Q: The target is a Eubacteriales protein annotated as an archaeal ATPase fused to a C-terminal DUF234 domain, possibly just one domain of it. The binder is a nanobody, numbered sequentially along its chain.

Target: MGQIFEDICMQYLWKLLLTGKSPVDFVDLGRWWGNDPTTRSQTEIDIMGEQDKKTALFGECKWKNDLVDIDVLETLTHRSKLFHYEKVHLFLFSKTGFTQSCIENSKKLGNISLVTYADIVKELETN

Starting binder: QVQLVESGGGLVQPGRSLRLSCAASGYTFNIYFMAWYRQAPGKQRELVASIIYNGRSKYADSVKGRFTISRDNGKNTVYLQMNSLKPEDTAVYYCNVLGTSYWGQGTQVTVSS

Backbone model:
Amino acid sequence: MGQIFEDICMQYLWKLLLTGKSPVDFVDLGRWWGNDPTTRSQTEIDIMGEQDKKTALFGECKWKNDLVDIDVLETLTHRSKLFHYEKVHLFLFSKTGFTQSCIENSKKLGNISLVTYADIVKELETN
Amino acid sequence: QVQLVESGGGLVQPGRSLRLSCAASGYTFNIYFMAWYRQAPGKQRELVASIIYNGRSKYADSVKGRFTISRDNGKNTVYLQMNSLKPEDTAVYYCNVLGTSYWGQGTQVTVSS
């Protein structure tokens, strides 16, 4: 499941786009690899989708039994800033869910979508 | 309603080939990712191959180089070309809309001398 979960998350995003529910009108989705000059280390982004030079989405996919905590949100936020888009939407995808801290901080930011595997299945089965 | 119908299974000798088909209806085929799974007796169902809308595909290590997944959006059909079949490939093969509960009824593939 872990190796396929990123594809399932990408399918979810495509479903949102094609049904008019996506916060970003991306033209394609893909994985990004590169160097992070602020930490001088290699890094990756599980899902990246660019609308244009001003707007993009970034996604992190976690297939683990543990609840996804705020540290994952903070890491994805840092990595998204390497690209200098004016408007950014972040997606966190979890097998089981998110901690209360992650949920509360995501609501405060307003540009974060927290999505569980159950949410994905429900959306993909919705006409 | 969503329907997936597999076909093309059968009994073959090791080293031979089979081509499975999955005909889909009742949903917008071309936006959805499709997968083939298989289940041998007494074992868990396992992913064999998946294909996204643009033809990009992934494979289980056990079938890389032998199996090829493809799709025909005009016919709403997904294919699994299975070459160099081995007894370990014996299973019921299922078509699935990736990330959903939409499954076909399965087609039996038996590889035996």
């Amino acid at each position: 499941m872990g190796q396929i979960f990123e594809d399932i998350c990408m399918q979810y995003l495509w479903k949102l786009l094609l049904t008019g529910k996506s916060p970003v009108d991306f033209v394609d989705l893909g994985r990004w690899w590169g160097n992070d000059p602020t930490t001088r280390s290699q890094t990756e982004i599980d899902i990246m989708g660019e609308q244009d030079k001003k707007t993009a989405l970034f996604g992190e996919c976690k297939w683990k039994n543990d609840l996804v905590d705020i540290d994952v949100l903070e890491t994805l936020t840092h990595r998204s800033k390497l690209f200098h888009y004016e408007k950014v939407h972040l997606f966190l995808f979890s097998k089981t869910g998110f901690t209360q801290s992650c949920i509360e901080n995501s609501k405060k930011l307003g540009n974060i979508s927290l999505v569980t595997y159950a949410d994905i299945v429900k959306e993909l089965e919705t006409n | 309603q969503v329907q997936l119908v597999e076909s093309g299974g059968g009994l073959v000798q090791p080293g031979r080939s089979l081509r499975l088909s999955c005909a889909a209806s009742g949903y917008t085929f071309n936006i959805y990712f499709m997968a083939w799974y298989r289940q041998a007796p007494g074992k868990q169902r396992e992913l064999v191959a998946s294909i996204i809308y643009n033809g990009r595909s992934k494979y289980a290590d056990s079938v890389k180089g032998r199996f090829t997944i493809s799709r025909d959006n005009g016919k709403n059909t997904v294919y699994l070309q299975m070459n160099s079949l081995k007894p370990e490939d014996t299973a019921v093969y299922y078509c699935n809309v990736l990330g959903t509960s939409y499954w076909g009824q399965g087609t039996q593939v038996t590889v035996s001398s």

How does it sit?

A: All structures and binding changes here are computed predictions, not observations. The binder covers a mostly helical patch. CDR1's Phe33 packs against target Asp7, Met10, Gln11 and Trp14. In CDR2, Tyr53 meets target Trp14 and Asp28, and Lys58 salt-bridges to Asp7. Framework Leu47 rests on target Ile4, CDR3's Leu98 on Ile4 and Ile8, and binder residues 100–102 gather around target Glu125. This is our reference until a variant beats it.

Q: What does p.Ile31Phe+p.Tyr53Arg do to predicted affinity?

A: Lowers it sharply, leaving no reliable pose. CDR1's Ile31 has no steady contact, while Tyr53 packs on target Trp14 and hydrogen-bonds to Asp28. Losing that ring may hurt, but the swaps can't be separated.

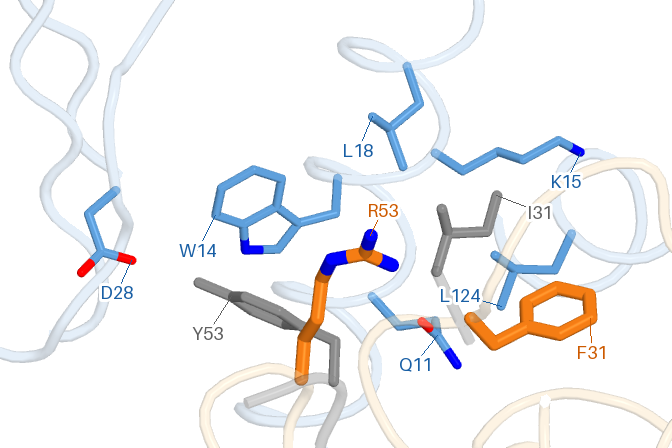
p.Ile31Phe+p.Tyr53Arg near target Gln11, Trp14 and Asp28, with old side chains gray, new ones orange and target residues blue. Here and below, any dashes link polar atoms that lie close in one sampled model; only those that persist from model to model count as bonds in the text.

Q: Relative to the reference, is p.Thr100Ser modelled as tighter or looser?

A: Much looser, with no dependable placement. Thr100 packs against target Leu124 and Glu125, probably helped by the methyl group serine lacks.

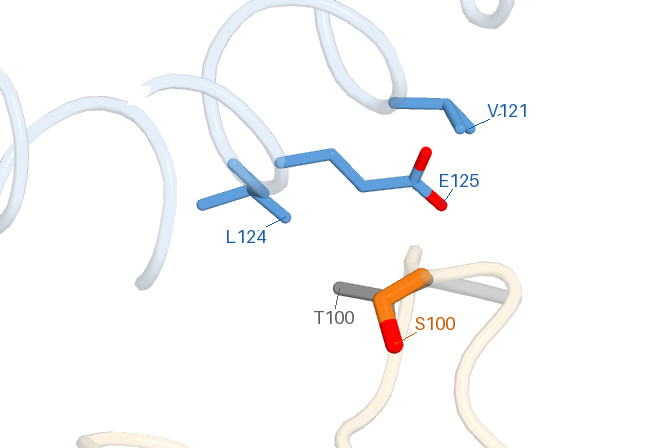
p.Thr100Ser overlaid on the reference pose, near target Leu124 and Glu125.

Q: Tell me plainly whether p.Phe33Leu+p.Tyr53Ser helps or harms predicted binding.

A: Harms it badly; the pose becomes uncertain. Both aromatic rings against target Trp14 give way to smaller side chains, and either loss could matter.

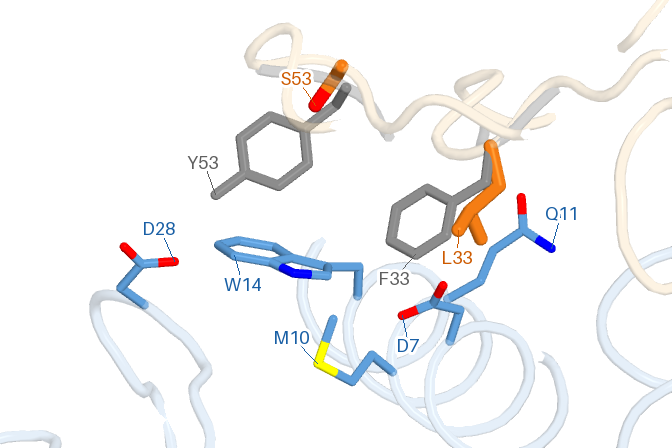
p.Phe33Leu+p.Tyr53Ser overlaid on the reference pose, near target Gln11, Trp14 and Asp28.

Q: Is p.Ile52His predicted to strengthen or weaken binding?

A: Strengthen it, so this becomes the reference. Neither residue at this CDR2 position makes steady target contact, suggesting an indirect effect. Binder Tyr53 releases target Trp14 and Asp28, while binder Tyr32 gains packing on Trp14 and a backbone hydrogen bond to Gln11.

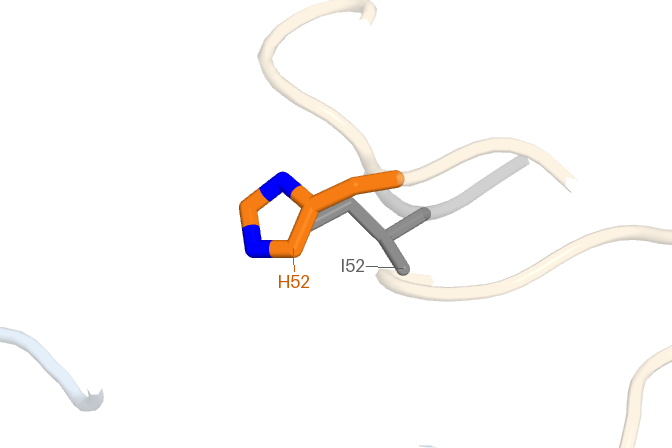
p.Ile52His, with no target residue close enough to draw.

Q: How does p.Tyr32Arg affect expected affinity?

A: Lowers it greatly, and no trustworthy pose emerges. A flexible, charged chain probably cannot reproduce the tyrosine ring's fit against target Trp14.

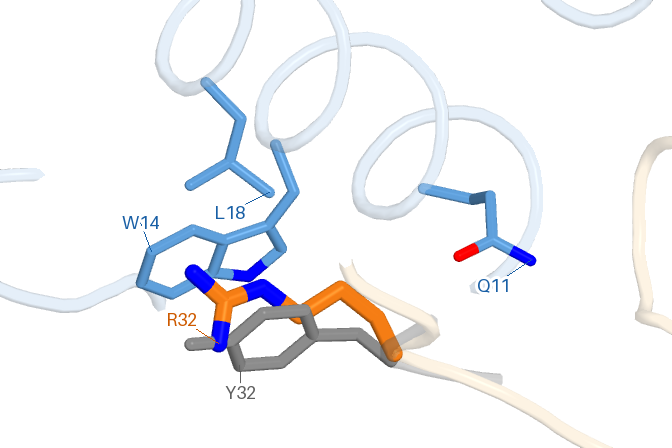
p.Tyr32Arg overlaid on the reference pose, near target Gln11, Trp14 and Leu18.

Q: Is p.Ile31Gln a tighter or looser binder in the predictions?

A: Far looser. Isoleucine only grazes target Gln11, whereas glutamine packs on Leu18. However, binder Phe29 leaves target Lys15, and binder Tyr32 loses its Trp14 packing and Gln11 hydrogen bond. Fresh contacts, including binder Tyr53 returning to Trp14, apparently don't compensate.

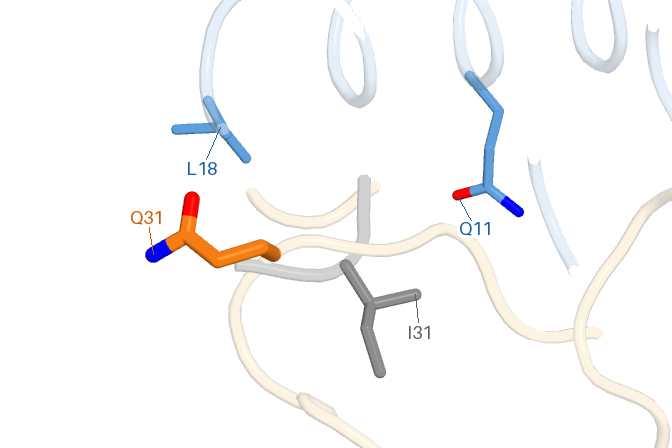
p.Ile31Gln near target Gln11 and Leu18.

Q: Does p.Phe33Met+p.Leu98Gly help or harm modelled binding?

A: Harms it severely, with no convincing pose. The binder loses a ring against target Asp7, Met10 and Gln11, plus a side chain against Ile4. Both original residues also bond to Gln11 through their backbones, which the swaps may unsettle.

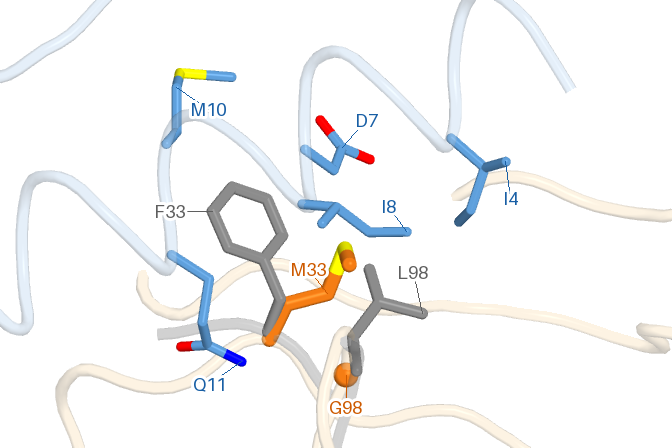
p.Phe33Met+p.Leu98Gly overlaid on the reference pose, near target Ile4, Asp7, Met10 and Gln11.

Q: Is p.Arg56His+p.Ser101His predicted to strengthen or weaken binding?

A: Weaken it greatly, and the pose shifts. CDR2's position 56 has no steady contact either way. Ser101 hydrogen-bonds to target Glu125 through backbone and side chain, whereas histidine packs on Gln3 instead. Those lost bonds are a plausible cause, though not an isolated one.

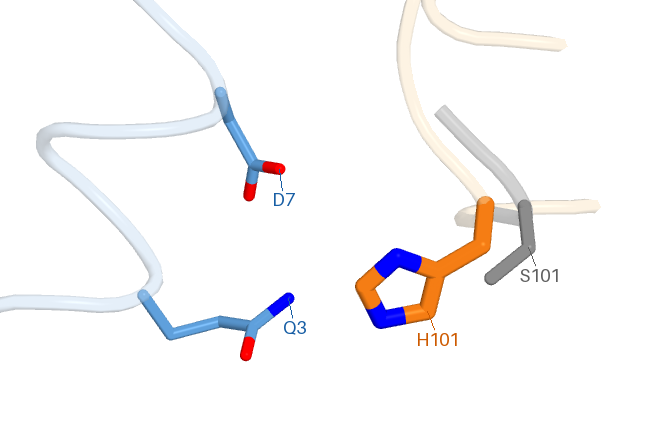
p.Ser101His near target Gln3 and Asp7, with the old binder overlaid on the new pose.

Q: What does p.Tyr32Leu+p.Arg56Phe do to computed affinity?

A: Lowers it steeply, leaving the placement unresolved. Binder Arg56 has no steady contact to lose, so suspicion falls on removing the ring against target Trp14, though either swap may contribute.

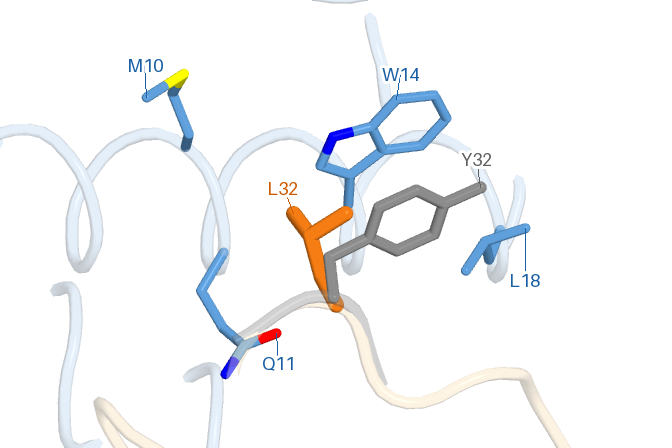
p.Tyr32Leu overlaid on the reference pose, near target Gln11, Trp14 and Leu18.

Q: Against the reference, is p.Ile31Leu+p.Phe33Asn predicted tighter or looser?

A: Much looser, without a reliable pose. Leucine conservatively replaces a residue that just brushes target Gln11. Small, polar asparagine seems the likelier problem, being a poor substitute for phenylalanine against target Met10.

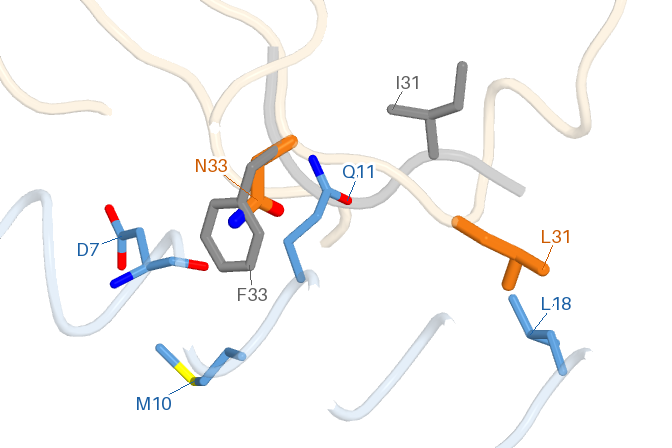
p.Ile31Leu+p.Phe33Asn overlaid on the reference pose, near target Asp7, Met10 and Gln11.

Q: Plainly, does p.Phe33Ser help or harm predicted binding?

A: Harms it. Serine keeps the backbone bond to target Gln11 but loses the packing on Asp7, Met10 and Gln11. The pose shifts: binder Tyr32 moves from target Trp14 to Leu124, and binder Phe29 leaves Lys15. The ring seems to hold CDR1 in register.

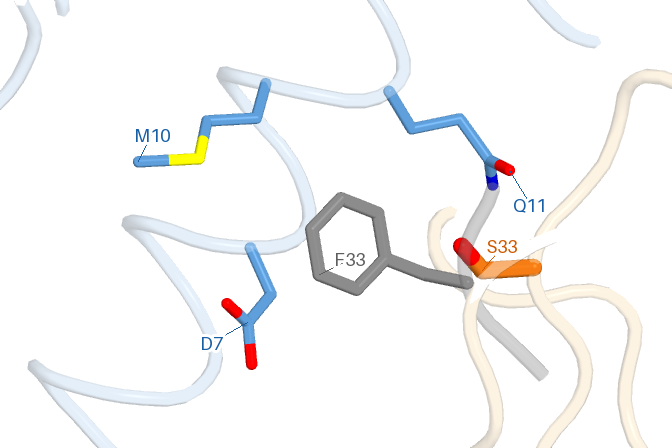
p.Phe33Ser near target Asp7, Met10 and Gln11.

Q: Is p.Phe33Trp expected to strengthen or weaken binding?

A: Weaken it. Tryptophan keeps phenylalanine's contacts and adds target Trp14, but the pose shifts. Binder Tyr32 trades its hold on target Gln11 and Trp14 for Lys15 and Leu124, and binder Phe29 loses Lys15. The larger ring may crowd its neighbour out.

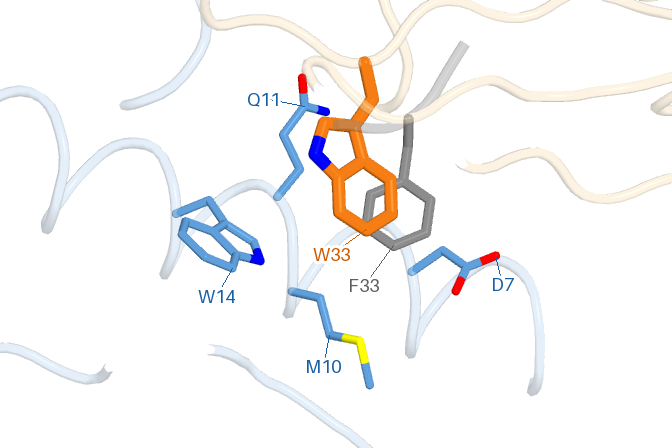
p.Phe33Trp near target Asp7, Met10, Gln11 and Trp14.

Q: What does p.Tyr32Phe+p.Ser50Thr do to predicted affinity?

A: Raises it, and both swaps enter the reference. Phe32 retains the contacts with target Gln11 and Trp14 and adds Leu18, a nonpolar neighbour that may suit a ring without a hydroxyl. CDR2's Thr50 grazes target Ile4 as well as Asp7, while binder Leu98 loses Ile4. Neither swap can take sole credit.

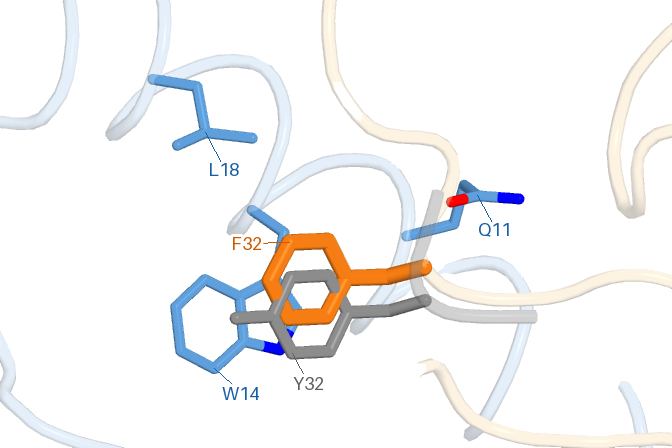
p.Tyr32Phe near target Gln11, Trp14 and Leu18.

Q: Compared with that reference, is p.Tyr102Lys modelled as tighter or looser?

A: Looser. Tyrosine packs on target Glu125 and hydrogen-bonds to its backbone; lysine hardly reaches it. Opposite charge alone apparently cannot replace that fit.

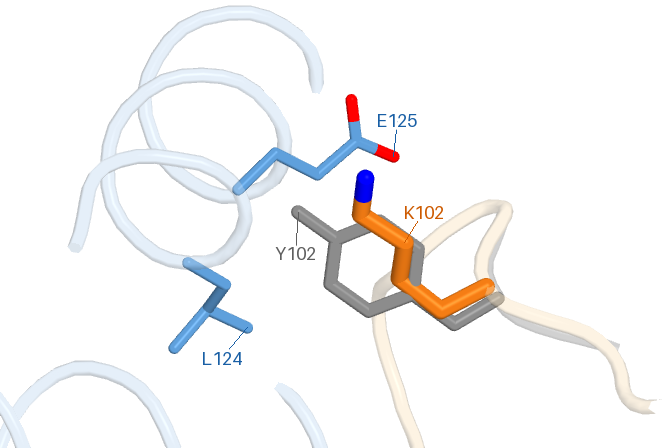
p.Tyr102Lys near target Leu124 and Glu125.

Q: Tell me whether p.Gly26Val helps or harms computed binding.

A: Harms it greatly. Only a glancing contact between CDR1 and target Asn127 disappears, which hardly explains the drop. The loop may need a backbone shape that glycine adopts more easily.

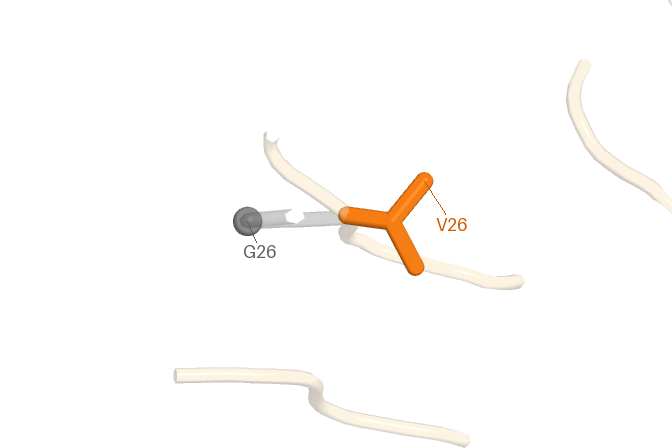
p.Gly26Val, with no target residue close enough to draw.

Q: Is p.Phe33Trp+p.Leu98Phe predicted to strengthen or weaken binding?

A: Weaken it greatly. Both rings keep the old contacts, with Trp33 adding target Trp14 and Phe98 adding Ile4. Yet binder Phe32 slips from target Gln11 and Trp14 toward Lys15 and Leu124, and binder Phe29 loses Lys15. This echoes p.Phe33Trp alone; Phe98's share is unclear.

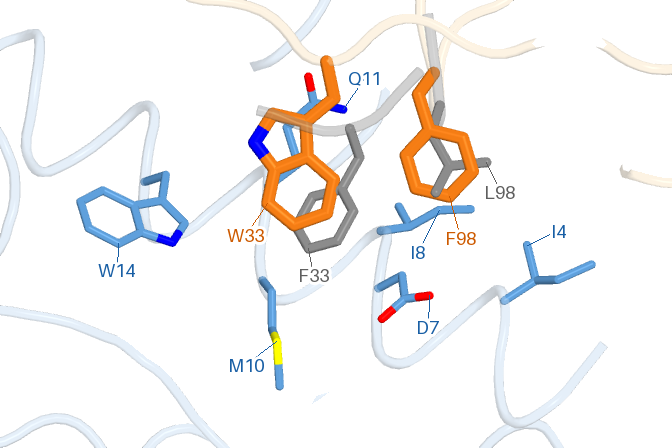
p.Phe33Trp+p.Leu98Phe near target Ile4, Ile8, Gln11 and Trp14.

Q: How does p.Gly99Arg change modelled affinity?

A: Lowers it drastically, with no credible pose. CDR3's Gly99 lies lightly against target Ile8, Val121 and Leu124, a nonpolar spot that probably cannot accommodate a long, charged chain.

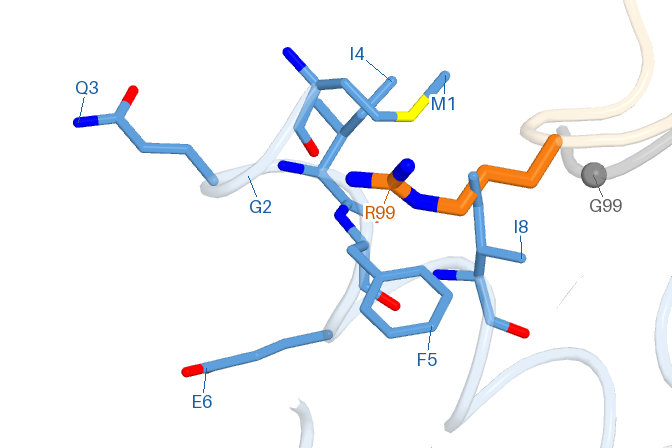
p.Gly99Arg overlaid on the reference pose, near target Gln3, Ile4 and Ile8.

Q: Is p.Thr28Ser predicted tighter or looser than the reference?

A: Tighter, and it is carried forward. CDR1's Thr28 only skims target Asn127, whereas serine hydrogen-bonds to it through backbone and side chain. Shedding the methyl may allow a closer approach.

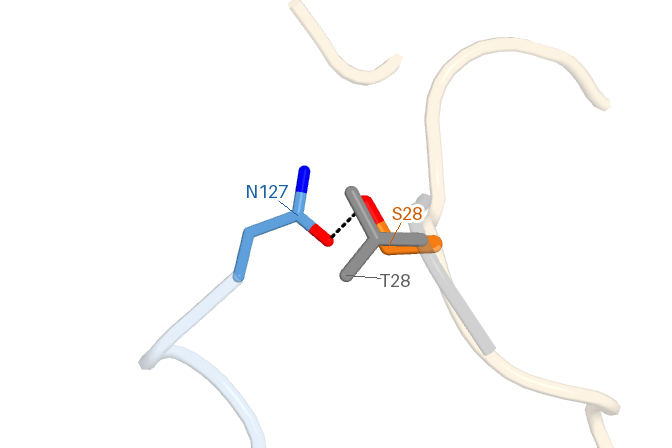
p.Thr28Ser near target Asn127.

Q: Which design comes out best?

A: The one carrying p.Thr28Ser+p.Tyr32Phe+p.Ser50Thr+p.Ile52His. It is predicted to bind far better than the start, with a confidently modelled interface.

Final binder: QVQLVESGGGLVQPGRSLRLSCAASGYSFNIFFMAWYRQAPGKQRELVATIHYNGRSKYADSVKGRFTISRDNGKNTVYLQMNSLKPEDTAVYYCNVLGTSYWGQGTQVTVSS

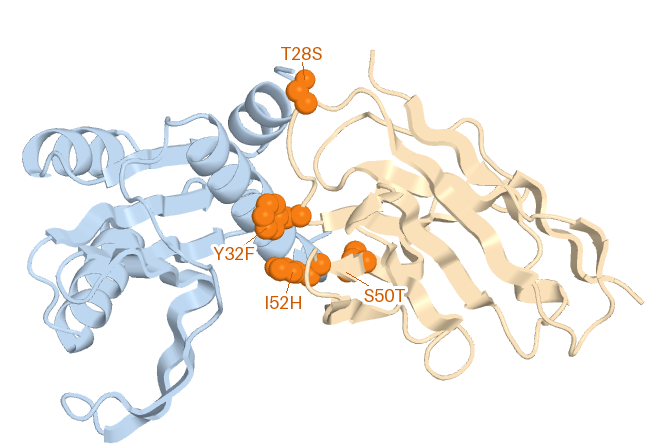
The final complex, with the target pale blue, the binder pale orange and changed side chains as orange spheres.

Q: What does this target want from a binder?

A: The predictions favor phenylalanines at binder positions 32 and 33, the former against target Trp14 and Leu18, the latter against Asp7, Met10 and Gln11. Their backbones, along with Leu98's, hydrogen-bond to target Gln11. Around them, binder Leu98 packs on target Asp7 and Ile8, Lys58 supplies a positive charge for Asp7, and Phe29 covers Lys15, Thr19 and Asn127. His52 seems to help indirectly.

At the target's C-terminal end, they favor binder Thr100 for packing on Leu124 and Glu125, Ser101 and Tyr102 for hydrogen bonds to Glu125, and a small, polar Ser28 beside Asn127.

They disfavor replacing the binder's glycines at 26 and 99 with bulky residues, trimming Thr100, removing the rings at 32 or 102, and making position 33 smaller or larger. Extra contacts tend not to pay when they pull binder residue 32 off target Trp14 and Phe29 off Lys15.